# Side-chain changes in a minibinder against GreA

The target is the transcription elongation factor GreA from Pseudomonadota.

Target sequence: MSKVPMTVVGADQLRKELELLKFDRRPKITEAIASARELGDLKENAEYHAAREDQGICEARIRDIEGKLSNAQIIDVTKLENTGRVIFGTTVTILNIDTDAEVTYRIVGDDEADIKQNLISVNSPIARGLIGKSEGDEVSITTPGGLTDYEIVKVQYL

Starting binder sequence: SFEDSLLYKFGKKFLAEETGLSEEDKESVLAFLEQIFGDDDEGDTEEQIEKLAKGIVKEVVDNARAQQ

Computed backbone of the complex, before any changes:
Amino acid sequence: MSKVPMTVVGADQLRKELELLKFDRRPKITEAIASARELGDLKENAEYHAAREDQGICEARIRDIEGKLSNAQIIDVTKLENTGRVIFGTTVTILNIDTDAEVTYRIVGDDEADIKQNLISVNSPIARGLIGKSEGDEVSITTPGGLTDYEIVKVQYL
Amino acid sequence: SFEDSLLYKFGKKFLAEETGLSEEDKESVLAFLEQIFGDDDEGDTEEQIEKLAKGIVKEVVDNARAQQ
């Protein structure tokens, strides 16, 4: 098995996007292609060529999402007893011991990682340092800024 | 090492109860458990680790069967 972990939220978001692409975006692009062909010479028809490019992008995204969902092992941490242990899919609040800054991350799969939303990949250096630890533990993690000491303040199975 | 952990031992126990998985598939599930669960924590009881291992193995196996 070459499955990769994915959260329930991440899988649901991909399924929602897939549905919109297949049942809203794709039909609208097909209609746009048909309408553009009625306007005349296809060689000089900018609307036709733009719609064909949109079609390619749409179909590529559909294939990409289908591949990701097919390769995903969905893990729902809400079905597990919260022992305070950091595992895949958990929401972890950590405190930088030197600066007193707190940050909350959710540990997610590679396919759903997004640092702008504080979703970190289970394979990231920060996540690897946190996995297996528990609330109250102190950890030292190598970040791009160097070695940083954190305390795990709270672990939530949401 | 992870192979000495209670998580690994319980993972192997619960996977042994499953039919239809190759030894390669079982090794992949065990590596998956390490990725998502990590090594044993000193604060965890044997019962806590067993429950987590059982839950994760059950989710993995159930999802694999649903995709067949």

All the structures here are modeled, so read every effect on binding as a prediction, not a measurement.

1. Carrying E59->Y in helix 3, the binder is predicted to attach less firmly than the starting design, our first template. E59 hydrogen-bonds to the backbone of target D76, whereas the tyrosine cannot be placed with any certainty. A bulky ring may fit this spot poorly, but without a reliable position that is only a guess.

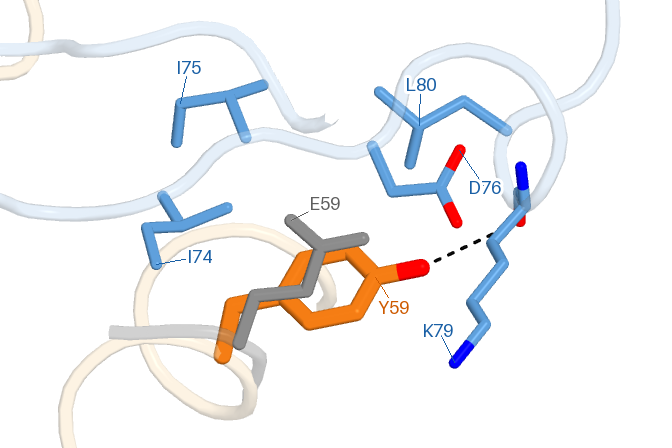
E59->Y, with the old side chain in gray, the new one in orange, and target I74, I75, D76, K79 and L80 in blue. In every panel, a dashed line is a polar contact in that particular model; a bond that most other predictions lack is treated as absent in the text.

2. With E59->Q at the same position, the binder ends up binding far better in the model. Glutamine keeps the hydrogen bond to the backbone of target D76 and also rests against that residue, while binder N63 gains a hydrogen bond to target Q73. Removing a negative charge beside an aspartate probably relieves repulsion while preserving a polar group of the same reach. This variant becomes the template.

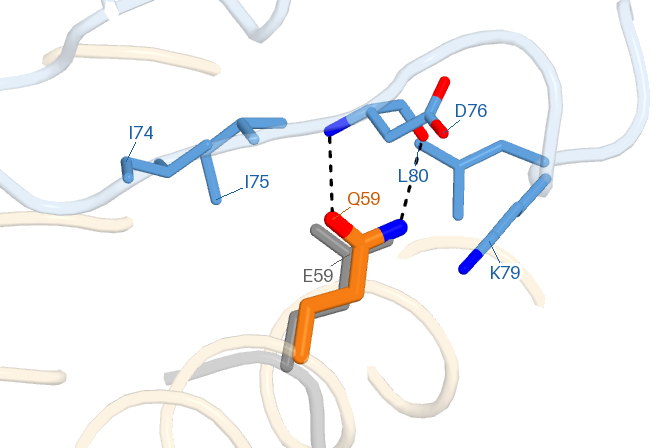
E59->Q beside target I74, I75, D76, K79 and L80.

3. From what the model says, I36->R in helix 2 likely diminishes binding. Isoleucine lies against target P5 and F88. Arginine keeps P5 and the main-chain hydrogen bond to F88, but trades the packing against F88 for contacts with target V122 and N123. Next door, binder Q35 loses its hold on target P5, N123 and R128. Gains elsewhere apparently cannot make up for disturbing this hydrophobic patch, and I36 stays.

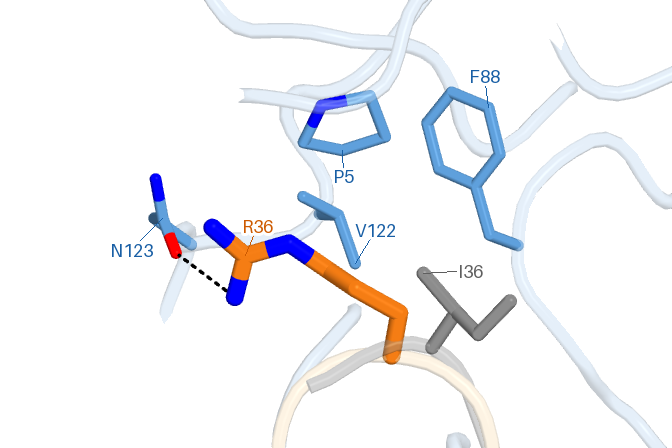
I36->R among target P5, F88, V122 and N123.

4. For N63->L in helix 3, the computed effect on binding is unfavorable. The asparagine makes hydrogen bonds to target Q73 and the backbone of I74, while leucine only leans on Q73. It is similar in size but has no polar group, so it seems to give up those bonds for too little in return. The template keeps N63.

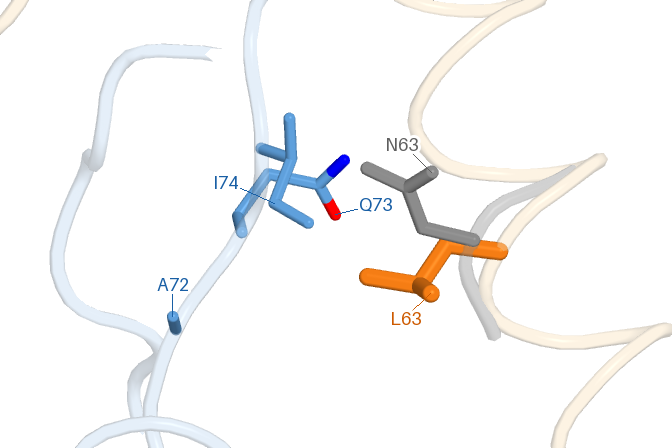
N63->L next to target A72, Q73 and I74.

5. Modeled in helix 3, Q48->Y looks like a downgrade. Tyrosine retains the glutamine's contact with target T83, adds packing against R85 and hydrogen-bonds to target Y157. However, the main-chain hydrogen bond between binder F37 and target G132 disappears. The larger ring may shift how the binder sits, though the local contacts alone would not suggest a loss. Q48 stays.

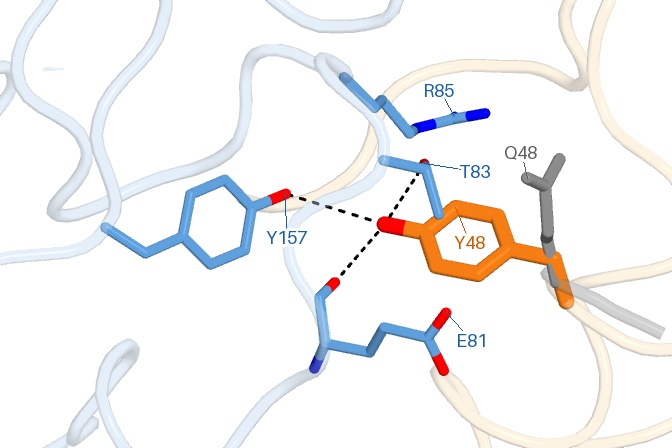
Q48->Y with target E81, T83, R85 and Y157.

6. Carrying D44->Y in the loop between helices 2 and 3, the binder is expected to attach about as firmly as the template. Aspartate lies against target R85 and forms a salt bridge with it. Tyrosine keeps the packing and replaces the bridge with hydrogen bonds to target S134 and the backbones of G132 and K133. The exchange appears to be even, and it is not carried forward.

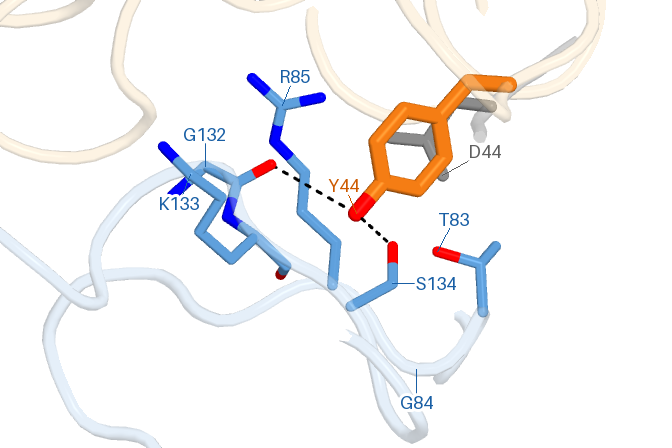
D44->Y near target R85, G132, K133 and S134.

7. As for F32->R in helix 2, the binder ends up with worse predicted binding. Phenylalanine spans target P5, Q73 and I75. Arginine turns instead toward the target's N-terminus, hydrogen-bonding to S2 and the backbone of K3. Binder I36 exchanges target P5 for I75, and binder N63 loses its bond to Q73. Polar contacts with a chain end are probably a poor substitute for a ring covering nonpolar surface, and F32 stays.

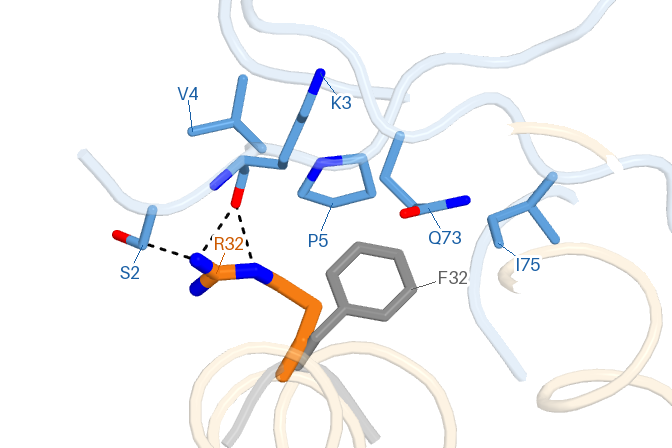
F32->R with target S2, K3, P5, Q73 and I75.

8. According to the model, D41->W in the loop likely weakens binding. Aspartate only grazes target R85, whereas tryptophan lies against both R85 and I87, and the backbone of binder E42 gains a bond to R85. Meanwhile, helix 2 loses hydrogen bonds from Q35 to target N123 and R128, and from the F37 backbone to R85. Making room for the indole may unsettle the end of that helix. The change is dropped.

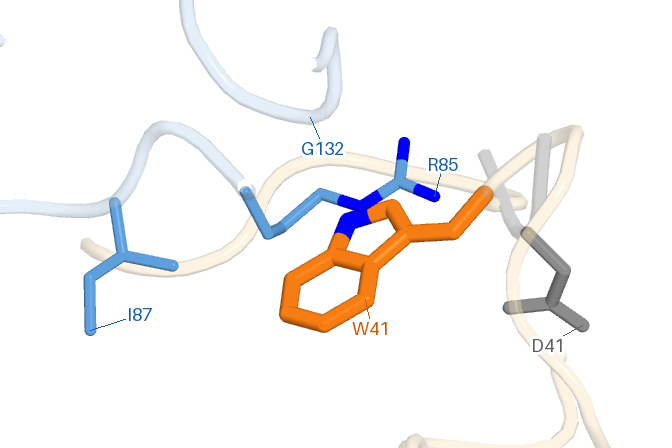
D41->W beside target R85, I87 and G132.

9. The predicted verdict on D40->Y, one step back along the loop, is unfavorable. The backbone of D40 hydrogen-bonds to target R85, but tyrosine hardly makes contact there, and the main-chain bond from binder F37 to target G132 goes too. Since both losses involve the binder's backbone, the ring plausibly changes the path of the loop. The template keeps D40.

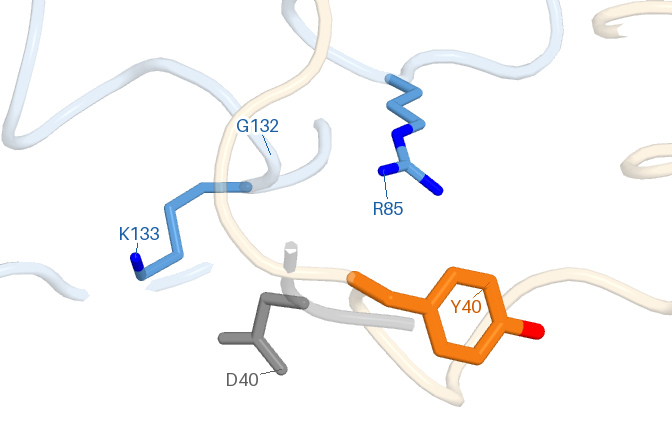
D40->Y near target R85, G132 and K133.

10. Checked computationally, D44->F in the loop looks like an upgrade. The salt bridge to target R85 is gone, and the ring lies against R85 and S134. Aromatic rings often sit well on arginine, yet tyrosine here was neutral, so the ring alone is not the whole explanation. Perhaps tyrosine's hydroxyl costs more to remove from water than its hydrogen bonds repay, a cost phenylalanine avoids. F44 joins Q59 in the template.

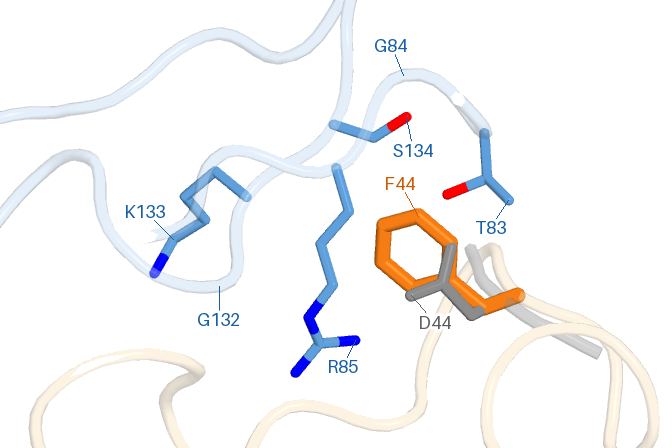
D44->F near target R85, G132, K133 and S134.

11. With Q35->W in helix 2, the binder is predicted to hold on about as firmly as before. Glutamine touches target P5 and hydrogen-bonds to N123, while its backbone bonds to target R128. Tryptophan preserves all of this and adds packing against target V4, V122 and N123. The extra contact brings no evident benefit, for reasons the structure does not reveal, and Q35 stays.

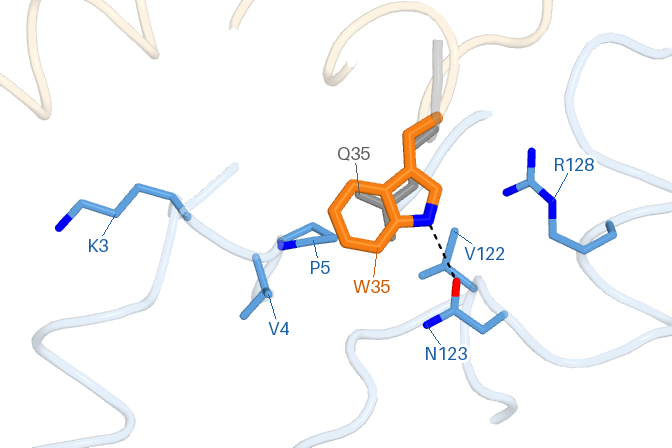
Q35->W among target V4, P5, V122, N123 and R128.

12. As for E34->F, also in helix 2, the modeled binder ends up binding about as well as the template. Both glutamate and phenylalanine merely brush target R128. The position seems too peripheral for either a charge or a ring to matter, and the template is unchanged.

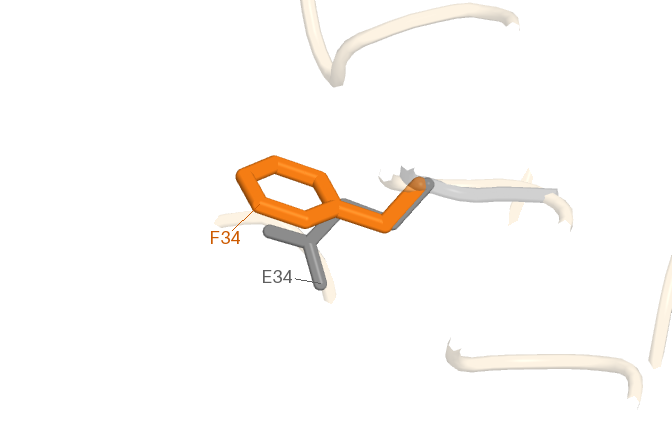
E34->F, with no target residue near enough to be drawn.

13. The model says F37->A, at the end of helix 2, likely enhances binding. Alanine keeps the backbone hydrogen bond to target R85, but gives up the ring's packing against R85 and I87 and the main-chain bond to G132. Binder L52 now reaches target I87 and binder D40 settles against G132, although binder I56 loses target L80. The phenylalanine may have been crowding its neighbors away from the surface. A37 enters the template.

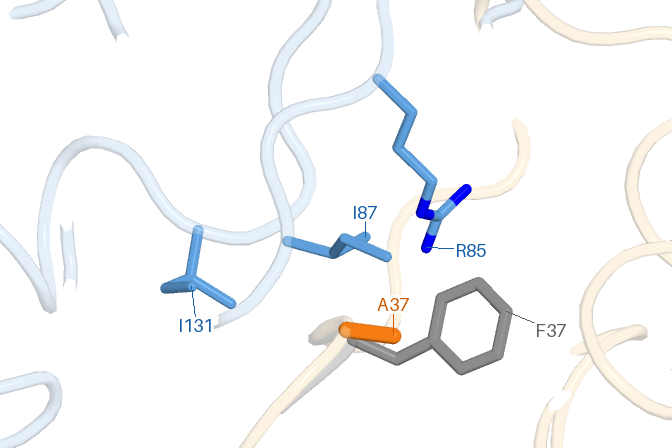
F37->A beside target R85, I87 and I131.

14. For Q35->A in helix 2, the computed call is neutral. The contacts with target P5, N123 and R128 all go, leaving alanine in only glancing contact with target V122 and I131. With tryptophan also making no difference on the previous template, this side chain appears to contribute little, however well connected it looks. That also makes the lost Q35 bonds a doubtful explanation for variants 3 and 8. Q35 is retained.

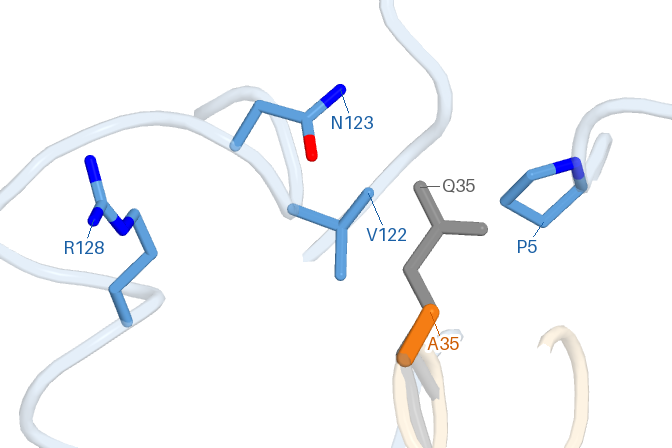
Q35->A with target P5, V122, N123 and R128.

15. In the model, N63->M in helix 3 looks like a wash. Methionine replaces the hydrogen bonds to target Q73 and I74 with packing against both. The backbone of binder Q59 gains a bond to Q73, while binder Q67 loses its bond to target K3. Leucine, on an earlier template, reached only Q73 and fared worse, so the longer, more flexible methionine may compensate where leucine could not. N63 stays.

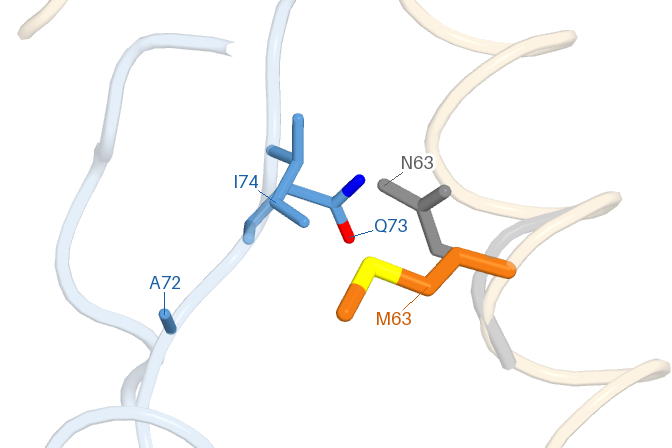
N63->M next to target A72, Q73 and I74.

16. Carrying D40->N in the loop, the binder is expected to attach with much the same firmness. In this template, D40 bonds through its backbone to target R85, rests against G132 and forms a salt bridge with K133. Asparagine loses the bridge, but keeps the R85 bond and hydrogen-bonds to the backbone of G132. Taken with the tyrosine result, this suggests that compact size and backbone position matter more than charge. The change is not kept.

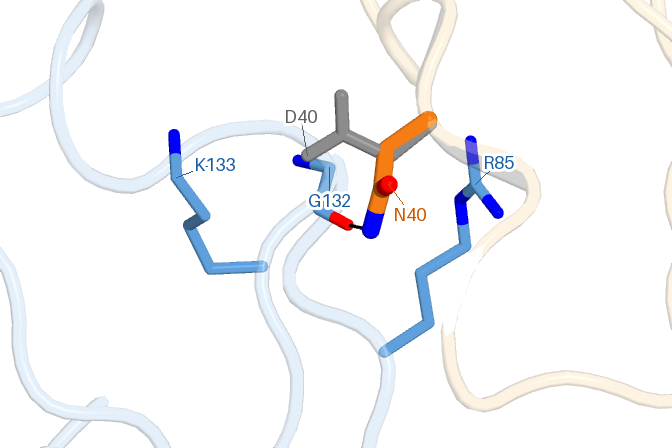
D40->N near target R85, G132 and K133.

17. Going by the model, V60->H in helix 3 likely reduces binding. Valine sits against target Q73, and histidine does the same while adding a hydrogen bond. Binder Q59 and N63 also gain contacts with Q73. Over in the loop, however, binder D40 loses target R85, G132 and K133, while D41 picks up a salt bridge to R85. The bigger side chain may tilt the binder at the loop's expense, and V60 stays.

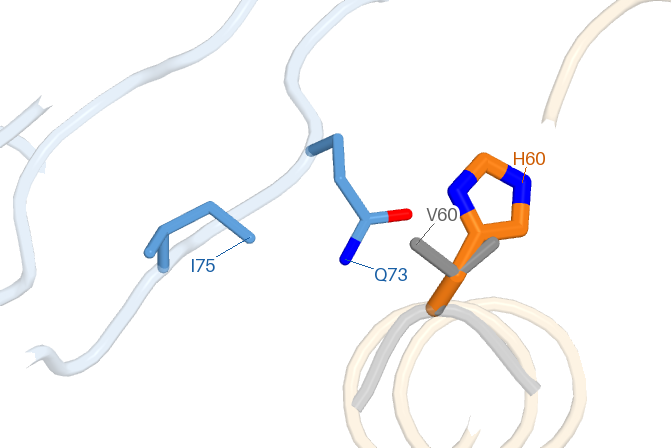
V60->H beside target Q73 and I75.

The best design overall is variant 13, which combines E59->Q, D44->F and F37->A. It is predicted to bind far better than the starting design, and its interface is modeled with confidence.

Final binder sequence: SFEDSLLYKFGKKFLAEETGLSEEDKESVLAFLEQIAGDDDEGFTEEQIEKLAKGIVKQVVDNARAQQ

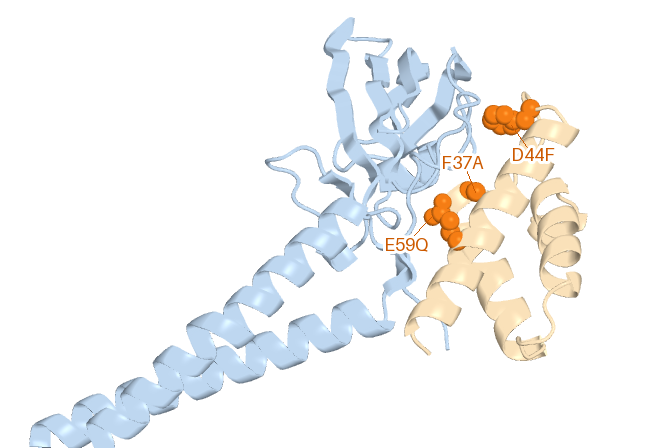
The final complex, with the target in pale blue, the binder in pale orange and the changed side chains A37, F44 and Q59 as orange spheres.

The predictions favor a binder that covers the target's P5, I75 and F88 with hydrophobic side chains from helix 2. F32 and I36 do this, with I36 also pairing its backbone with that of F88, and arginine is disfavored at both positions. At binder position 37, alanine is preferred to phenylalanine, while positions 34 and 35 tolerate the changes tried.

Along helix 3, the largest predicted gain comes from a neutral amide at position 59, facing target D76, where glutamate and tyrosine both do worse. Beside target Q73, the models prefer compact valine to histidine at position 60, and accept either asparagine or methionine at 63, each of which also reaches target I74. Leucine is best avoided there, as is tyrosine at binder position 48.

In the loop facing target R85, the predictions favor phenylalanine at position 44 and a small polar residue, charged or neutral, at 40. They argue against large rings at 40 and 41. More generally, added bulk often gains local contacts here without improving predicted binding, so judge each change by what happens across the whole interface.